# Designing a nanobody against the ribonuclease P protein component

This site mixes two kinds of chemistry: lysines and arginines that favor water, and aromatic and aliphatic side chains that favor burial. How can a nanobody accommodate both? The target is the ribonuclease P protein component of Candidatus Curtissbacteria, or possibly one domain of it. All structures and binding outcomes here are computed, not measured.

Target sequence: MLPSKSRLKTSFFRSESKKYKKRVWGKNIVLSFEKGSGQLKAGVVVSKKIAALATRRNRIKRMIYESLRGYQDKLNGDLVIIVKEDLADLKKAEVEKILQPLLKKLI

Starting nanobody: EVQLVESGGGVVQPGGSLRLSCVASRIDYDLDFVAWYRQTPGNQRDWLATILVDDTKGYADSVKGRFTVSRDNAKNTVYLQMNSLRPEDTALYYCRDQLYDYWGQGTLVTVSS

Numbering is sequential along each chain and follows no antibody scheme. Every substitution is made in the binder, on the best design so far.

## Trial 1

Does p.Phe33Asn + p.Tyr100Phe tend to improve or spoil binding?

Prediction: It tends to spoil it. In the starting design, binder Phe33 in CDR1 rests on target Phe13, Val80 and Ile82, and Tyr100 in CDR3 lies against target Trp25. The variant has no reliable pose, but small, polar asparagine plausibly covers that hydrophobic patch poorly.

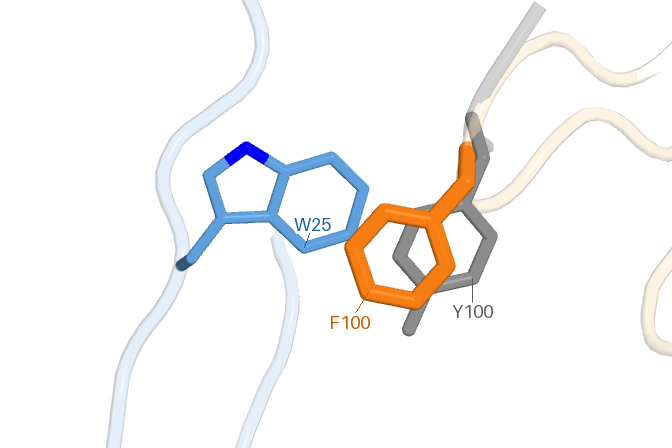
The p.Tyr100Phe substitution is overlaid on the earlier pose beside target Trp25, with the old side chain gray, the new one orange and the target blue. Each close-up shows one of several predicted models, with close polar atoms joined by dashes; only those that persist from model to model count as bonds in the text.

## Trial 2

Is p.Phe33Trp + p.Val53Ile a better binder than the starting design?

Prediction: Yes, it is better, and both substitutions are kept. Binder Trp33 retains target Val80 and Ile82 while trading Phe13 for Ser32. In CDR2, Ile53 keeps target Ser47 but leaves Val45. Binder Leu99 gains target Val30, and binder Asp54 loses its salt bridge to target Lys61. Added nonpolar surface may outweigh the losses.

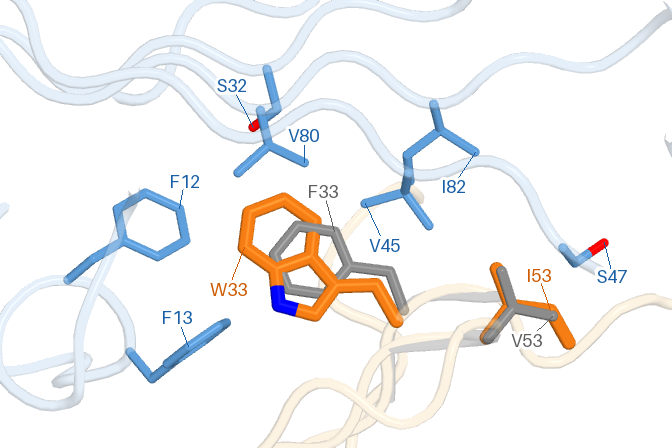
The p.Phe33Trp + p.Val53Ile substitutions appear with target Phe13, Ser32, Ser47, Val80 and Ile82.

## Trial 3

True or false: p.Trp33Met + p.Thr50Met + p.Ile53Tyr would outperform the best design so far.

Prediction: False, it would fall far short. The variant gives up the binder's Trp33 ring, Ile53 against target Ser47, and CDR2 Thr50, which touches target Phe13 and hydrogen-bonds to its backbone. Methionine is a poor replacement for that hydroxyl, but with no dependable pose the cause is uncertain.

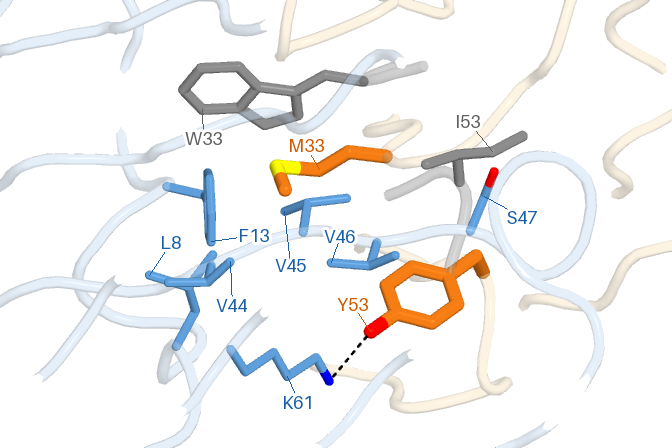
The p.Ile53Tyr + p.Trp33Met substitutions appear with target Phe13, Val45 and Ser47.

## Trial 4

Is p.Thr50Leu + p.Lys57Leu worth synthesizing for tighter binding?

Prediction: No, it probably binds worse, and its placement is uncertain. Binder Lys57 in CDR2 has no lasting target contact, so suspicion falls on replacing Thr50, whose size and hydroxyl may suit the space beside target Phe13.

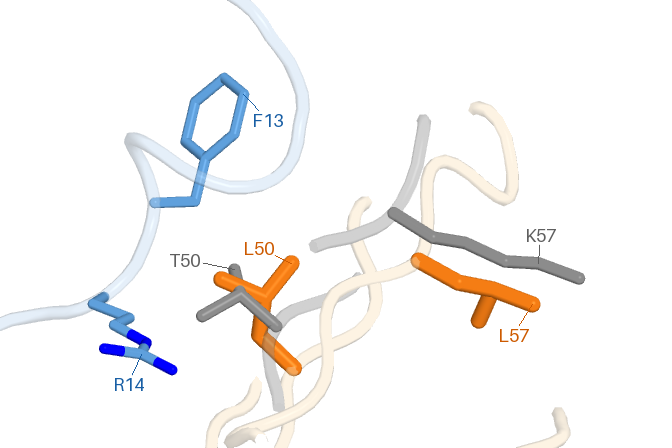
The p.Thr50Leu + p.Lys57Leu substitutions appear with target Phe13 and Arg14.

## Trial 5

How does p.Thr50Ser + p.Leu99Ile fare against the target?

Prediction: It fares far worse, with no trustworthy pose. Binder Leu99 in CDR3 sits on target Val30 and Ile82 and makes a backbone hydrogen bond to Arg23. Isoleucine moves its branch point, while serine keeps the hydroxyl of Thr50 but drops the methyl. Either may disturb a close fit.

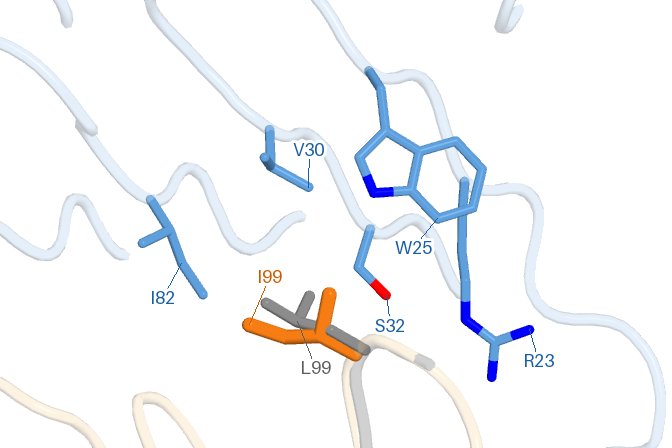
The p.Leu99Ile substitution is overlaid on the earlier pose near target Arg23, Val30 and Ile82.

## Trial 6

What does p.Gly58Asp do to the interaction?

Prediction: It loosens it. Binder Gly58 in CDR2 only grazes target Thr10, whereas aspartate presses against it and forms a salt bridge with target Arg14. These gains do not explain the result; stripping water from the carboxylate may cost more than the pairing repays.

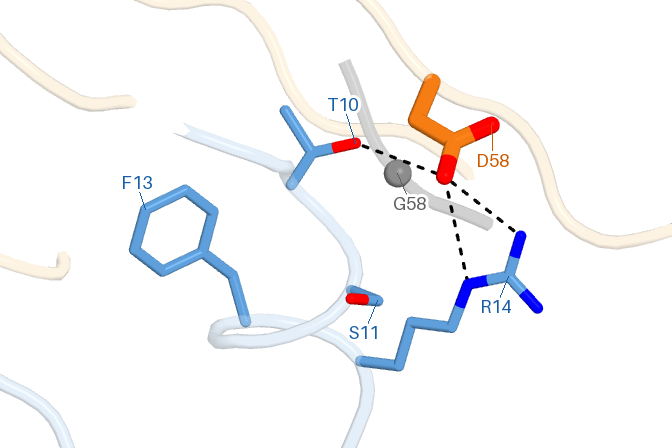
The p.Gly58Asp substitution appears with target Thr10 and Arg14.

## Trial 7

Does p.Ala35Thr + p.Gly58Phe + p.Gln98Asn tend to improve or spoil binding?

Prediction: It tends to improve it, and all three carry forward. Binder Phe58 reaches target Lys9, and CDR3 Asn98 preserves the backbone hydrogen bond to target Arg23. Position 35 in CDR1 makes no steady contact, and binder Thr56 loses target Phe13. The new ring may help by burying surface without burying charge, though it is not tested alone.

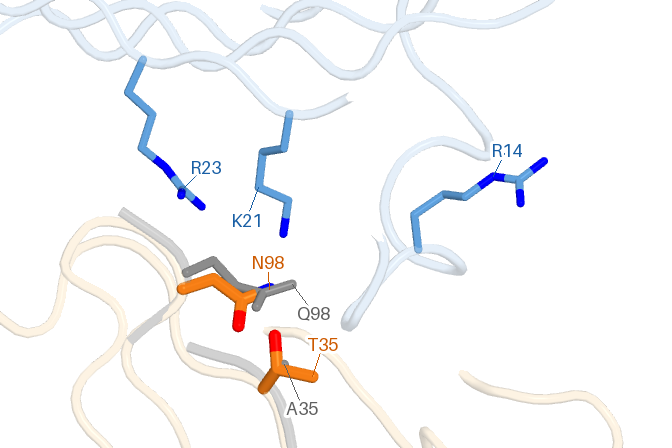
The p.Gln98Asn + p.Ala35Thr substitutions appear with target Arg14, Lys21 and Arg23.

## Trial 8

Is p.Thr56Ser + p.Tyr59Gln a better binder than the best design so far?

Prediction: Yes, it is better, and both are kept. Neither CDR2 position holds the target steadily beforehand, and afterward binder Gln59 merely brushes target Thr10. The contacts leave the gain unexplained.

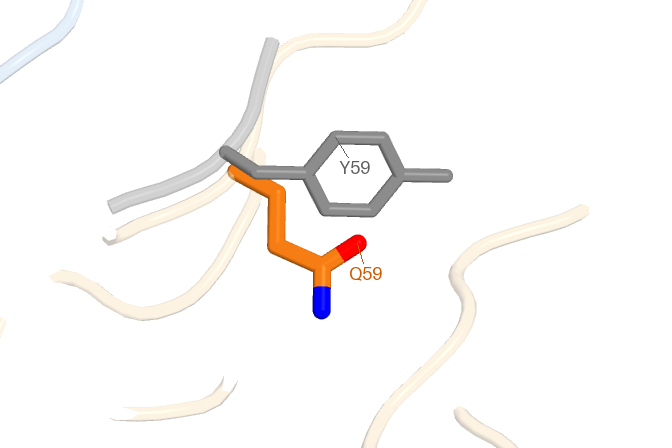
The p.Tyr59Gln substitution appears with no target residue close enough to draw.

## Trial 9

True or false: p.Trp33Tyr + p.Thr50Trp would outperform the best design so far.

Prediction: False, it would do far worse. Binder Trp33 by now covers target Phe12, Phe13 and Val80; tyrosine keeps only Val80. Trp50 touches target Thr10 and Phe13, but the binder's framework Trp47 loses both, including a hydrogen bond to the Phe13 backbone. The bulky newcomer seems to displace its neighbor.

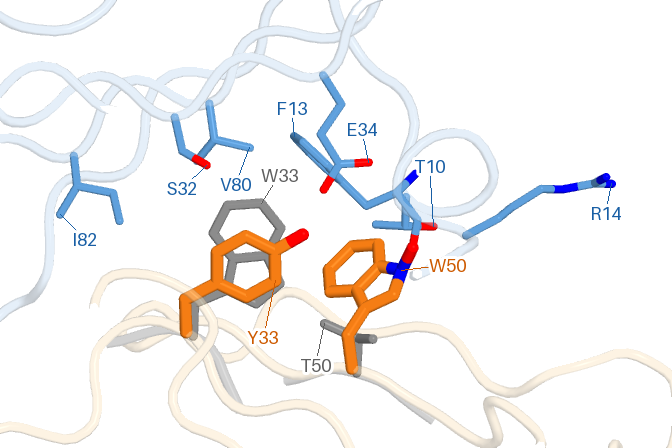
The p.Trp33Tyr + p.Thr50Trp substitutions appear with target Thr10, Phe13 and Val80.

## Trial 10

Is p.Asp32Glu + p.Leu52Val worth synthesizing for tighter binding?

Prediction: No, it probably binds far worse. In CDR1, Glu32 keeps the salt bridge to target Lys84 but loses contact with Ile82. In CDR2, Val52 still meets target Phe13 and Val45, perhaps less snugly than leucine. Such modest contact changes only partly explain the drop.

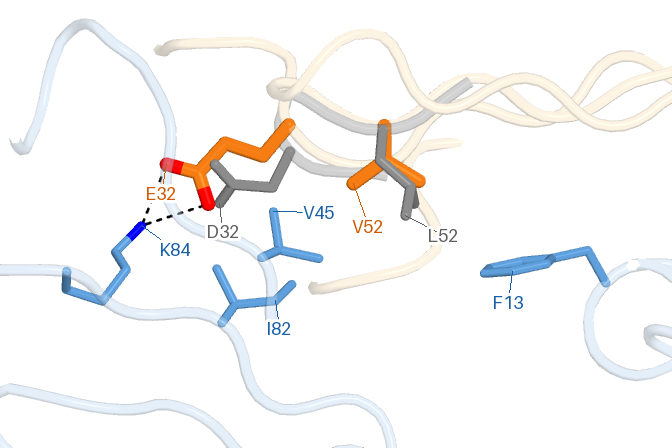
The p.Leu52Val + p.Asp32Glu substitutions appear with target Phe13, Val45, Ile82 and Lys84.

## Trial 11

How does p.Tyr100Gln fare against the target?

Prediction: It fares better and is kept. Glutamine lies against target Trp25 as tyrosine does, so this contact appears not to need a ring. Binder Asp30 also gains a salt bridge to target Lys84, which may contribute.

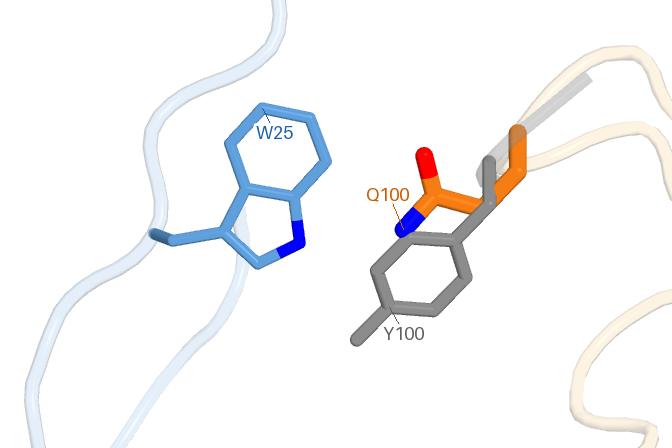
The p.Tyr100Gln substitution appears with target Trp25.

## Trial 12

What does p.Thr35Ala + p.Asn98Gly do to the interaction?

Prediction: It tightens it, and both carry forward. Position 35, alanine again, still makes no steady contact. Gly98 gives up the hydrogen bond to target Arg23, but binder Trp33 gains target Glu16 and Lys21. Framework Tyr37 trades contact with target Glu16 for a hydrogen bond to Ser17, and binder Asp101 loses a salt bridge to target Lys21. Smaller side chains may let the surfaces settle together.

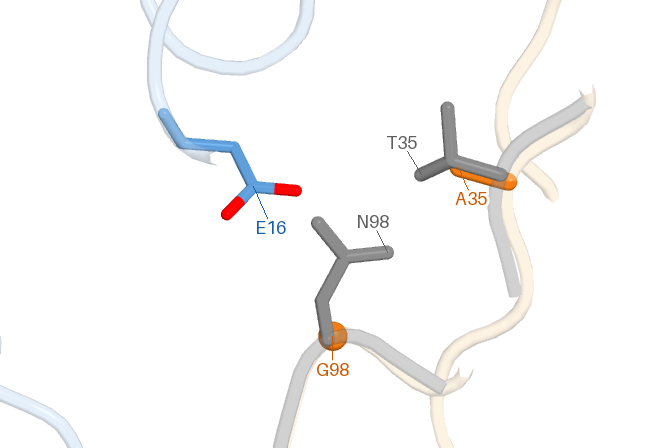
The p.Asn98Gly + p.Thr35Ala substitutions appear with target Glu16.

## Trial 13

Does p.Ile53Val + p.Asp54Tyr tend to improve or spoil binding?

Prediction: It tends to spoil it severely, leaving no credible pose. Binder Ile53 touches target Ser47, while Asp54 touches Val45 and again pairs with Lys61. Valine is tolerated in the starting design, so replacing the acid with a bulky ring is the likelier cause.

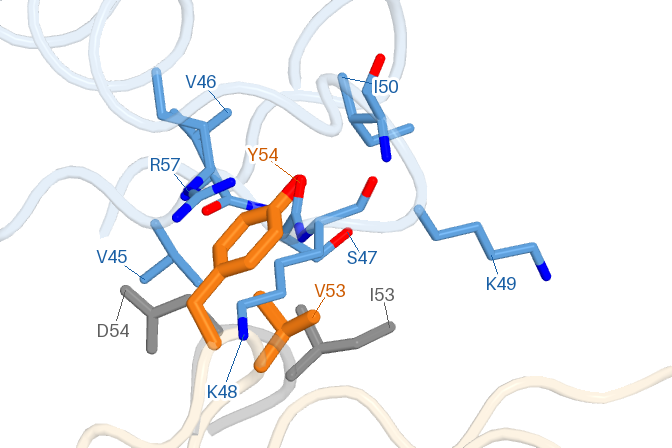
The p.Asp54Tyr + p.Ile53Val substitutions are overlaid on the earlier pose near target Val45, Ser47 and Lys49.

## Trial 14

Is p.Asp32Glu + p.Thr50Gly + p.Leu99Phe a better binder than the best design so far?

Prediction: No, it is far poorer, and its pose is unresolved. The binder's Asp32 and Leu99 both rest on target Ile82, and Thr50 on Phe13. Larger side chains could crowd the first spot while glycine leaves a gap at the second.

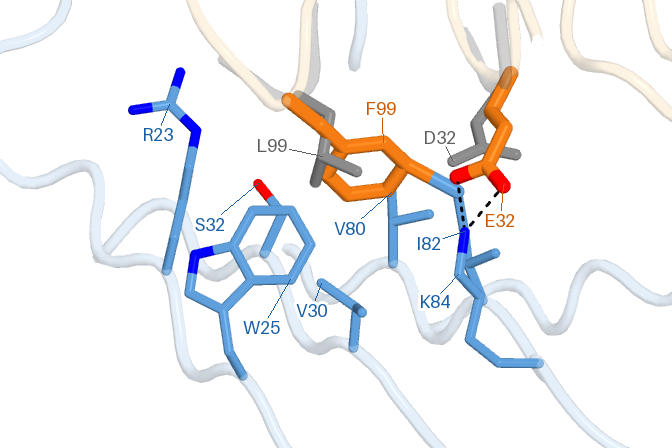
The p.Leu99Phe + p.Asp32Glu substitutions appear with target Val30, Ile82 and Lys84.

## Trial 15

True or false: p.Trp33Arg + p.Leu99Tyr would outperform the best design so far.

Prediction: False, it would trail badly, with no convincing pose. Arginine may suit the nonpolar patch around target Phe12, Phe13 and Val80 poorly, especially with Lys21 nearby. Tyrosine may overfill the space leucine occupies against target Val30 and Ile82.

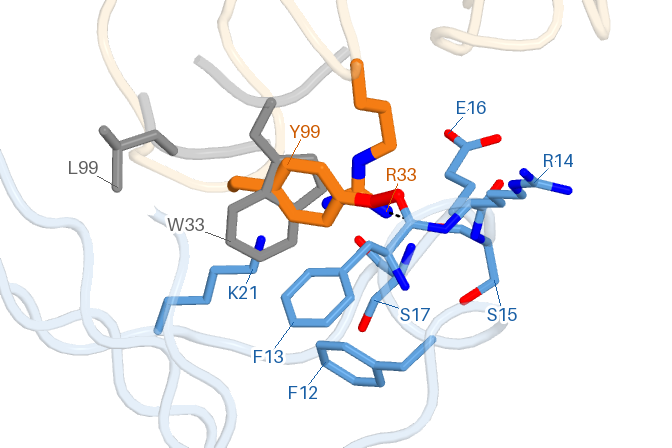
The p.Leu99Tyr + p.Trp33Arg substitutions appear with target Phe12, Phe13, Glu16 and Lys21.

## Trial 16

Is p.Gly98Asn + p.Leu99Ile worth synthesizing for tighter binding?

Prediction: No, it probably binds far worse. Ile99 keeps leucine's contacts, Asn98 hydrogen-bonds to target Ser15, and binder Thr50 regains its bond to the target's Phe13 backbone. However, binder Trp33 loses target Glu16 and Lys21, and binder Tyr37 loses its bond to Ser17. Undoing these gains from trial 12 may explain part of the decline.

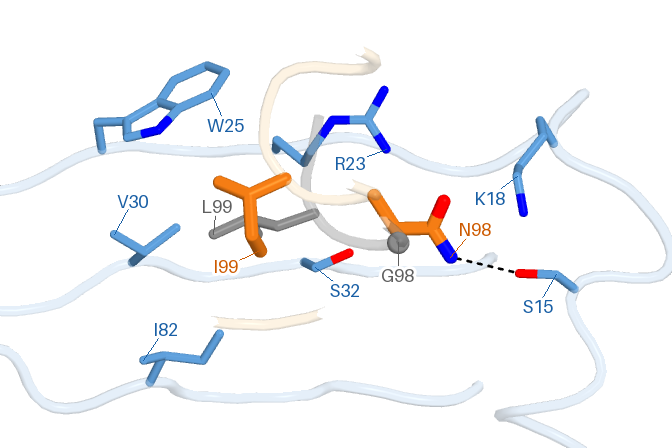
The p.Leu99Ile + p.Gly98Asn substitutions appear with target Ser15, Arg23, Val30 and Ile82.

## What this target wants

The best design comes from trial 12 and carries p.Phe33Trp + p.Val53Ile + p.Thr56Ser + p.Gly58Phe + p.Tyr59Gln + p.Gln98Gly + p.Tyr100Gln. It is predicted to bind far better than the start, with a confidently modelled interface.

Final nanobody: EVQLVESGGGVVQPGGSLRLSCVASRIDYDLDWVAWYRQTPGNQRDWLATILIDDSKFQADSVKGRFTVSRDNAKNTVYLQMNSLRPEDTALYYCRDGLQDYWGQGTLVTVSS

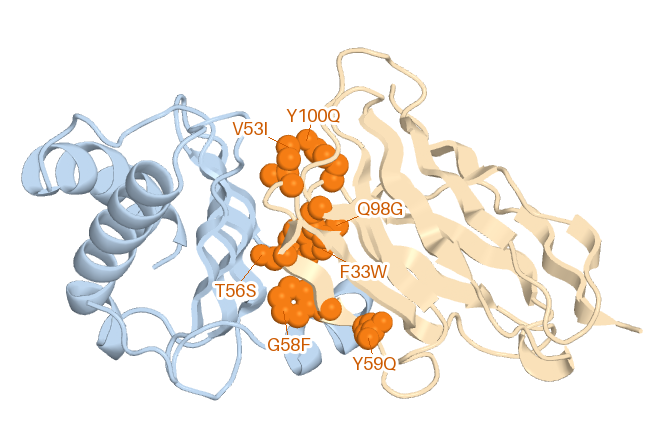
The final complex shows the target in pale blue, the binder in pale orange and side chains that differ from the start as orange spheres.

The predictions favor a closely fitted, largely nonpolar center. Binder Trp33, Trp47, Thr50, Leu52 and Phe58 surround target Phe13, Ile53 meets target Ser47, and Leu99 covers target Val30 and Ile82. Around this center they favor binder aspartates: Asp30 with target Lys49 and Lys84, Asp32 with Lys84, Asp54 with Lys61, and Asp101 with Arg23. In CDR3, glycine suits position 98 and glutamine position 100.

They disfavor aspartate at binder position 58, despite its salt bridge. Every variant that replaces Trp33, Thr50 or Leu99, lengthens Asp32, shortens Leu52 or removes the Asp54 charge is also predicted to bind worse. Those substitutions always come in combinations, so each is a change to avoid with its individual cost unknown.